Editing a nanobody against a bacterial glyoxalase-family protein

The target is a bacterial glyoxalase/fosfomycin resistance/dioxygenase domain-containing protein.

Target sequence: MEQVLAVRPFVPAKDFEVSKRFYQALGFRISLENAEIAAMKLGGFGFILQNYYVEEWAGNFMMQLMVRDLDAWWRDTDPDKLAADFGTRPARAPAMQPWGLRVGYIVDPSGVLWHVAEAAF

Starting nanobody, numbered sequentially rather than by an antibody scheme: QVQLQESGGGLVQPGGSLRLSCIASGRTSGIFAIGWFRQVPGKERTFVSGILWNSGSTYYVNSVKGRFTISRDRAKNTVYLQMNSLKPEDTAVYYCAANEYGRPDIYWGQGTQVTVSS

Co-folded model of the target and the binder:
């Protein structure tokens, strides 16, 4: 158990440079990069953005971002503007889901679906 | 598409009980969760209770905990909400809602009226 230092998904990118800018606008920073990958960090968490895209593998790719105050995060990030700036599918504003979490939805430039969820009580 | 049909609403006195049913039909194989929301005229729908379809894990808003019990019968594609110790503030239209794995869309039933009145 103490041997595990991180678990990081490899997130696909159709256009690696566009995806990097998208995630930087979303608040991630790049801690390491080369032509193949970018390590994307936000707080103590992160993922690997990969310069590789296979439609059948990417079509059901989803990520979850858990936040403390979803309304504040949503206002500060302005996902509608982000979607317009990057030409992505429209964001979906936060709403209570049938399993008891409030979730807003953001789609990245490659079609990756993000659940931005508020921590439960 | 998933279709949801509620039943079991009605008029009951304070302290009484009702059992709501929600039958799911159509394309049900991808259901992740089914839950109950309620709506008072002039206000937004609010979460009441939900259940994860496969695991059976349950969730409740604090105001109904201990009084309401959600359950499911996967063989019948049905979710139940047992409502005990009903109060006038439980009066609302109750909606069944479902979502599928990995999809943002919520499918809604038509609603069933619950009225708690002395």

Every structure and effect here comes from computer prediction, with nothing measured in a lab.

1. What do Asn99Met and Arg103Tyr do together in CDR3? The binder's Asn99 rests against target Pro98 and Trp99, while its Arg103 grazes target Tyr105. Prediction: The pair underperforms the starting design in silico, so the start remains the incumbent. The variant cannot be placed reliably on the target. A longer, nonpolar side chain at binder position 99 may fit poorly, but either edit could be responsible.

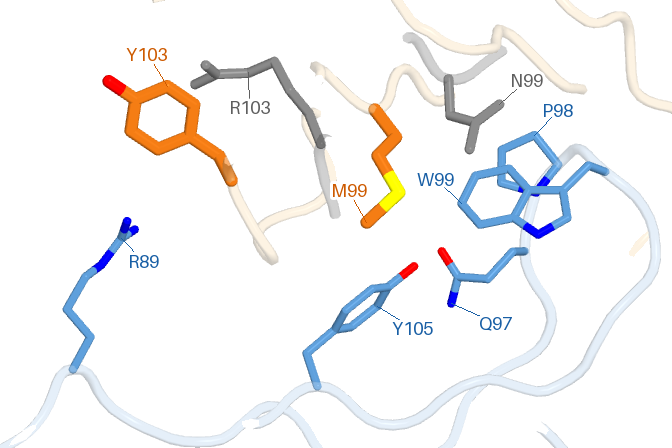
Asn99Met and Arg103Tyr near target Pro98, Trp99 and Tyr105, with old side chains gray, new ones orange and target residues blue. Only one of the repeated predictions is pictured each time, with dashes for its possible hydrogen bonds; the text goes by what most predictions agree on, which may be fewer bonds.

2. The binder's Asp105, in CDR3, forms a salt bridge with target Arg92. How does Asp105Glu compare? Prediction: The two are about level, and the edit is not kept. Glutamate preserves the bridge and also leans against the arginine. The shared negative charge probably matters more than the length of the side chain.

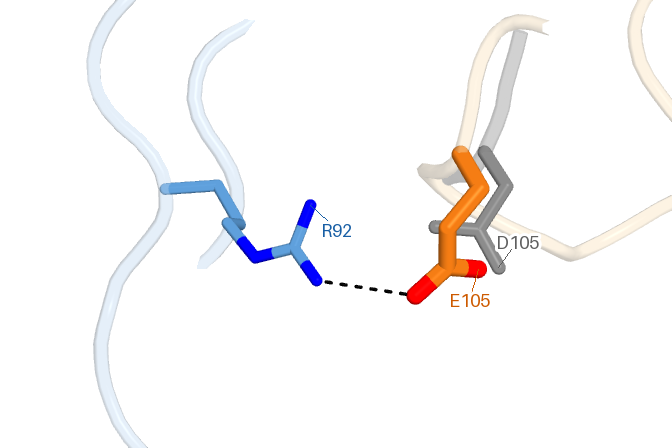
Asp105Glu beside target Arg92.

3. What follows from combining Ala33Ile, Asp105Trp and Ile106Gln? Ala33, in CDR1, sits against target Pro98 and Trp99. In CDR3, Asp105 pairs with target Arg92, and Ile106 contacts target Gln97 and Pro98. Prediction: Modelled binding is weaker, with no dependable pose, and the incumbent stays. Crowding at position 33, loss of the acid and a more polar residue against the proline are all plausible costs that this step cannot separate.

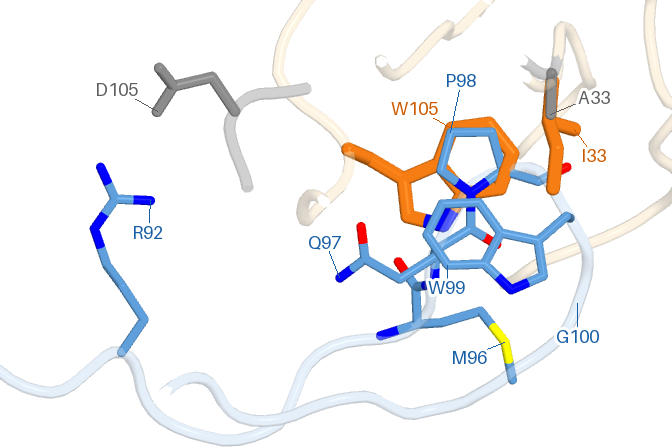
Ala33Ile and Asp105Trp near target Arg92, Pro98 and Trp99, with the variant laid onto the earlier design's pose.

4. Gly35 in CDR1 lightly brushes target Pro98, and Tyr59 in CDR2 lies against target Trp99. What is the effect of Gly35Asn with Tyr59Trp? Prediction: The variant is inferior by the score and is dropped. Its position on the target is uncertain. Both edits add bulk around the same target loop, where room may be limited.

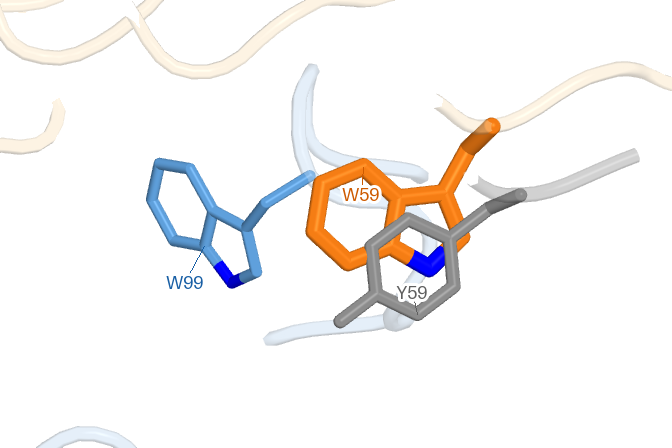
Tyr59Trp beside target Trp99.

5. How does the design respond to Arg103Gly and Ile106Leu? These CDR3 edits replace the arginine that skims target Tyr105 and the isoleucine that meets target Gln97 and Pro98. Prediction: Computed binding is stronger, and both edits enter the new incumbent. Gly103 lightly touches target Met62, Tyr105 and Leu113, while Leu106 keeps the Pro98 contact. The binder's Gly102 gains a backbone hydrogen bond to target His115, and its Tyr59 reaches target Gly100. Framework residues Phe37 and Phe47 lose contact with target Pro98 and Gly100, respectively. Removing the arginine may let CDR3 settle closer to the target's strands, though neither edit is tested alone.

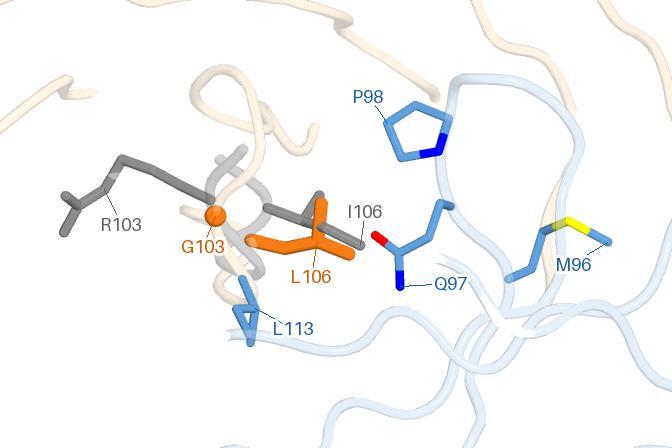
Arg103Gly and Ile106Leu near target Met96, Gln97, Pro98 and Leu113.

6. What does Ala33Leu do by itself? The alanine's methyl group sits against target Pro98 and Trp99. Prediction: The edit underperforms by a wide margin in silico and is discarded. No reliable arrangement of the complex emerges. The space beside these two rings probably fits a methyl group but little more, which would also suit the earlier result with isoleucine.

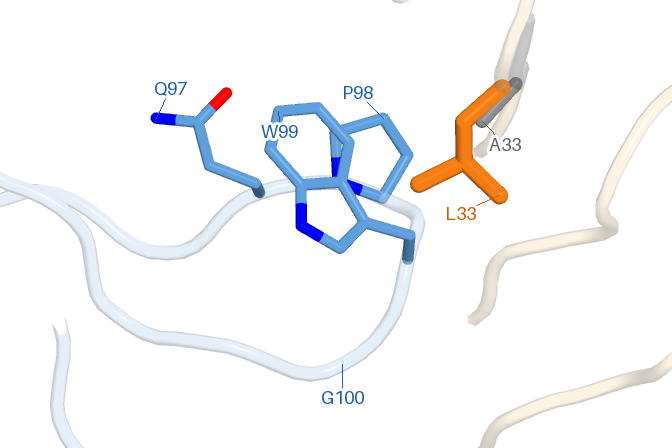
Ala33Leu near target Pro98 and Trp99, with the variant laid onto the earlier design's pose.

7. Ile34 in CDR1 makes glancing contact with target Pro98, and Pro104 in CDR3 rests on target Tyr105 and Leu113. How do Ile34His and Pro104Leu fare? Prediction: Expected binding is weaker, the pose is unresolved, and the incumbent holds. Histidine puts a polar ring at a position that usually faces the nanobody's core, while leucine removes proline's restraint on the loop. Either could unsettle the binding surface.

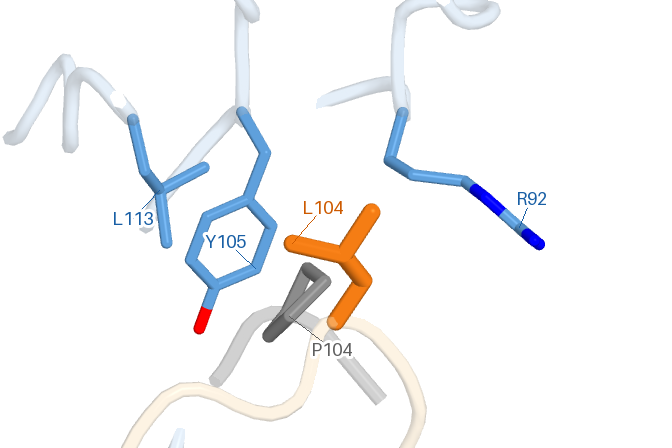
Pro104Leu near target Arg92, Tyr105 and Leu113.

8. What happens with Gly35Arg and Leu106Lys? Both original residues border target Pro98, the glycine only faintly and the leucine closely. Prediction: The pair is far inferior by the score, and neither edit is retained. The model finds no convincing placement. Two long, charged side chains are likely a poor match for a nonpolar proline ring, since burying them means stripping away water.

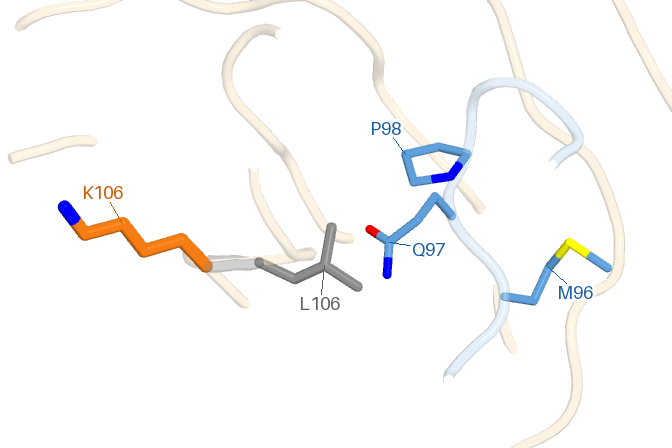
Leu106Lys near target Met96, Gln97 and Pro98, with the variant laid onto the earlier design's pose.

9. And if Gly35Arg is paired with Pro104Lys? The glycine just reaches target Pro98, and the proline lies on target Tyr105 and Leu113. Prediction: Modelled binding is much weaker, leaving the incumbent in place. The complex has no trustworthy pose. Arginine may crowd position 35 and lysine may disturb CDR3, but their shares are unknown.

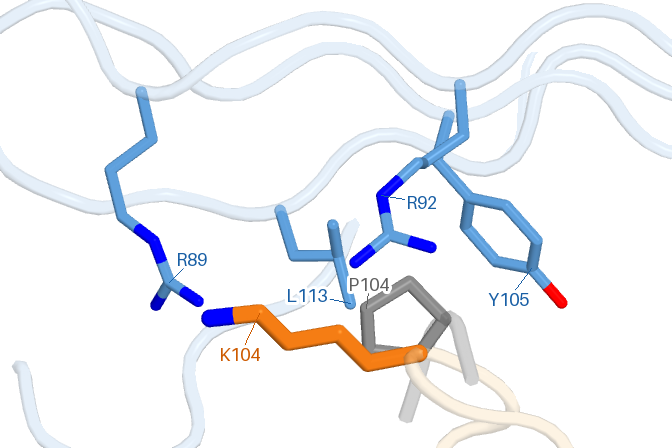
Pro104Lys near target Arg92, Tyr105 and Leu113, with the variant laid onto the earlier design's pose.

10. What does Pro104Lys do alone, replacing the ring that contacts target Tyr105 and Leu113? Prediction: It underperforms heavily in silico and is set aside. The variant cannot be positioned with confidence, so this edit suffices for a large loss without Gly35Arg. Proline's compact shape and fixed backbone probably both help here, and lysine also brings positive charge near target Arg89 and Arg92.

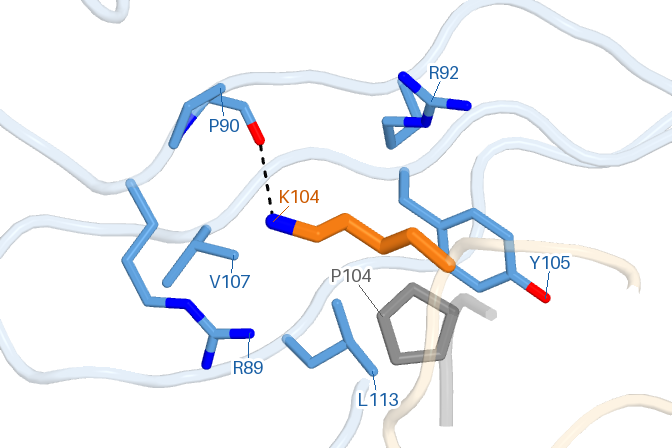
Pro104Lys among target Arg89, Pro90, Arg92, Tyr105, Val107 and Leu113.

11. How do Ala33Pro, Leu52Val and Pro104Phe act together? Ala33 meets target Pro98 and Trp99, Leu52 in CDR2 meets the same tryptophan, and Pro104 meets target Tyr105 and Leu113. Prediction: Computed binding is far weaker, with no settled pose, and the incumbent is unchanged. Proline could distort CDR1, and valine may be too short to reach the tryptophan. As with leucine at position 104, phenylalanine hints that a greasy side chain cannot stand in for proline, although accompanying edits cloud both cases.

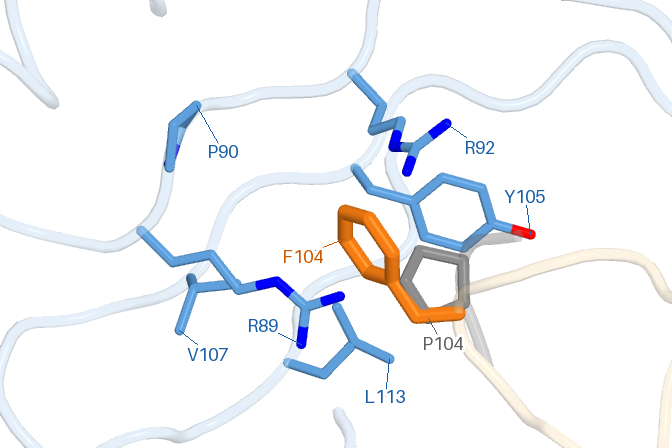
Pro104Phe among target Arg89, Pro90, Arg92, Tyr105, Val107 and Leu113.

12. In CDR3, Asn99 contacts target Pro98 and Trp99, and the backbone of Gly102 hydrogen bonds to target His115. What comes of Asn99Leu with Gly102Arg? Prediction: By the score, the variant is greatly inferior, so it is not adopted. Its placement is unreliable. Arginine may obstruct the close backbone approach that glycine allows, and leucine, like methionine earlier, takes polarity away from binder position 99.

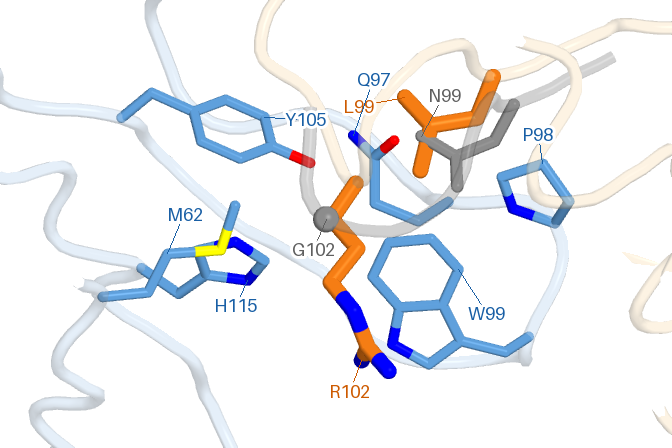
Asn99Leu and Gly102Arg near target Met62, Pro98, Trp99, Tyr105 and His115.

13. What is the result of Gly50Met, Ile51Met and Tyr59Leu in CDR2? Gly50 and Ile51 only brush target Pro98, while Tyr59 lies against target Trp99 and Gly100. Prediction: Expected binding is much weaker, and all three edits are left behind. No credible pose is found. Methionine may fill space at position 50 that the target loop needs, and leucine lacks tyrosine's flat face, but no single cause is isolated.

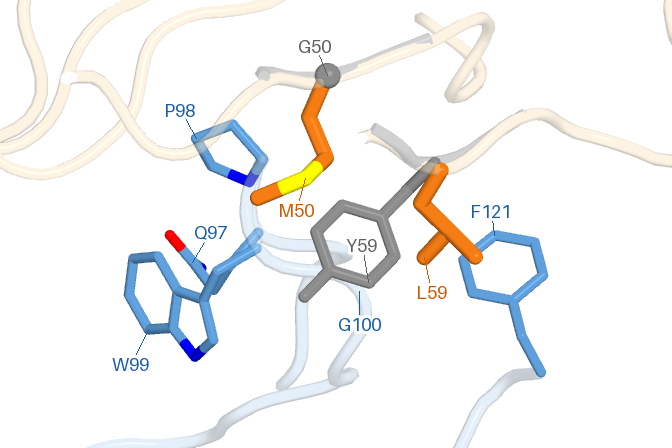
Gly50Met and Tyr59Leu near target Pro98, Trp99 and Gly100, with the variant laid onto the earlier design's pose.

14. The binder's Glu100, in CDR3, has no consistent contact with the target. What does reversing its charge with Glu100Lys do? Prediction: The edit outperforms the incumbent by a wide margin in silico and is carried forward. Lysine makes no lasting contact either. Elsewhere, the binder's Gly103 gains a backbone hydrogen bond to target Tyr105, and Phe47 regains target Gly100. Binder residues Ala33 and Leu52 lose target Trp99, and Tyr59 loses target Gly100. These shifts do not clearly explain the gain, which might reflect a changed loop shape or longer-range electrostatics.

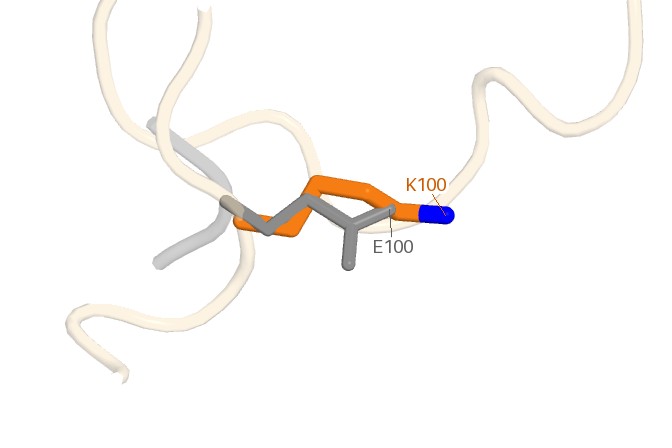
Glu100Lys, with no target residue close enough to be drawn.

15. Ser57 in CDR2 also lacks a regular partner on the target. How does Ser57Ile compare? Prediction: Modelled binding is essentially unchanged, and serine stays. Isoleucine finds no steady partner, while contact with target Gly100 passes from the binder's Phe47 to its Tyr59. The added nonpolar surface seems to have nothing to cover.

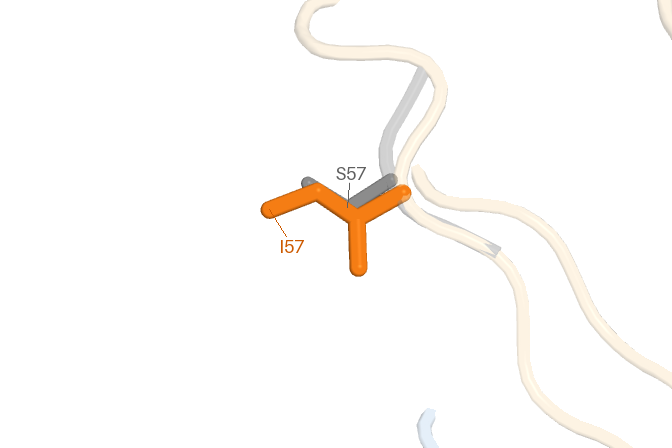
Ser57Ile, with no target residue near enough to be shown.

16. What do Ser29Phe, Ser55Gly and Asn99Asp do in combination? The serines, in CDR1 and CDR2, make no stable target contacts, while Asn99 touches target Pro98 and Trp99. Prediction: The trio is superior by the score and becomes the incumbent. Phe29 and Gly55 have no steady contacts, and Asp99 keeps only the tryptophan. The binder's Ala33 and Leu52 regain target Trp99, Phe37 trades target Met96 for Pro98, and Phe47 loses target Pro98 and Gly100. Aspartate preserves asparagine's size and polar character, which may suit this spot, but the other edits could contribute by reshaping their loops.

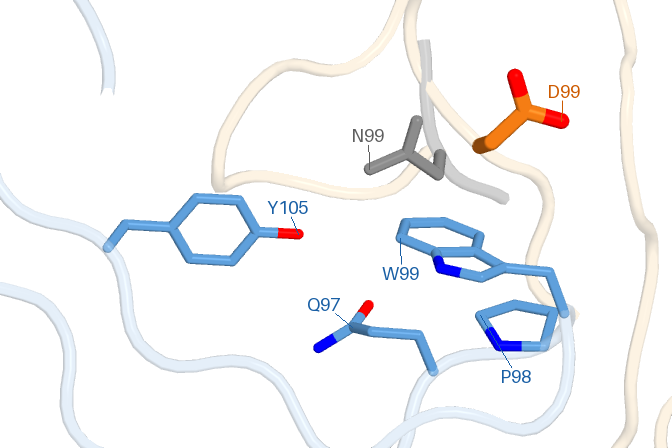
Asn99Asp near target Gln97, Pro98, Trp99 and Tyr105.

17. What does Ile34Val do in CDR1, where isoleucine grazes target Pro98? Prediction: The result is comparable in silico, and the incumbent keeps isoleucine. Valine makes the same faint contact. Both are branched and nonpolar, so they probably support the loop equally well.

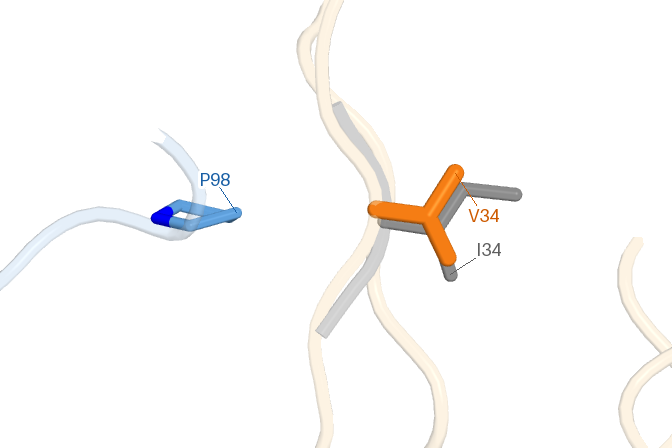
Ile34Val beside target Pro98.

The best design overall comes from step 16 and carries Ser29Phe, Ser55Gly, Asn99Asp, Glu100Lys, Arg103Gly and Ile106Leu. Its predicted binding is far stronger than the starting design's, although the modelled interface is only moderately certain.

Final sequence: QVQLQESGGGLVQPGGSLRLSCIASGRTFGIFAIGWFRQVPGKERTFVSGILWNGGSTYYVNSVKGRFTISRDRAKNTVYLQMNSLKPEDTAVYYCAADKYGGPDLYWGQGTQVTVSS

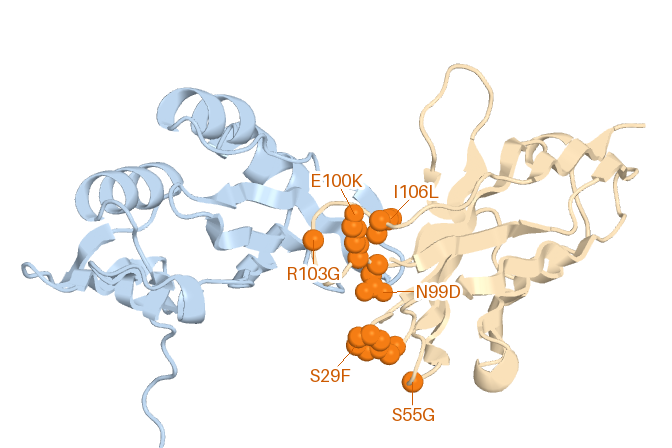
The whole final complex, with the target pale blue, the binder pale orange and side chains that differ from the start as orange spheres.

The predictions favor a binder that closely surrounds target Pro98 and Trp99 with mostly nonpolar side chains. The binder's Phe32, Leu52, Tyr59 and Asp99 meet the tryptophan, Phe37 and Leu106 meet the proline, and a small Ala33 fits against both. Framework Phe47 covers target Met96. In CDR3, the favored pattern is glycine at 102 and 103, with a backbone hydrogen bond from Gly102 to target His115, proline at 104 against target Tyr105, and either acid at 105 to pair with target Arg92. Lysine is strongly preferred to glutamate at binder position 100, despite lacking a steady contact.

The clearest things to avoid in these predictions are leucine at binder position 33 and lysine at 104, each very costly alone. Combined edits suggest, less firmly, avoiding other replacements of Pro104, side chains at binder glycines 35, 50 and 102, and polar or charged residues at 106. They also favor keeping binder position 99 short and polar, and position 34 branched and nonpolar.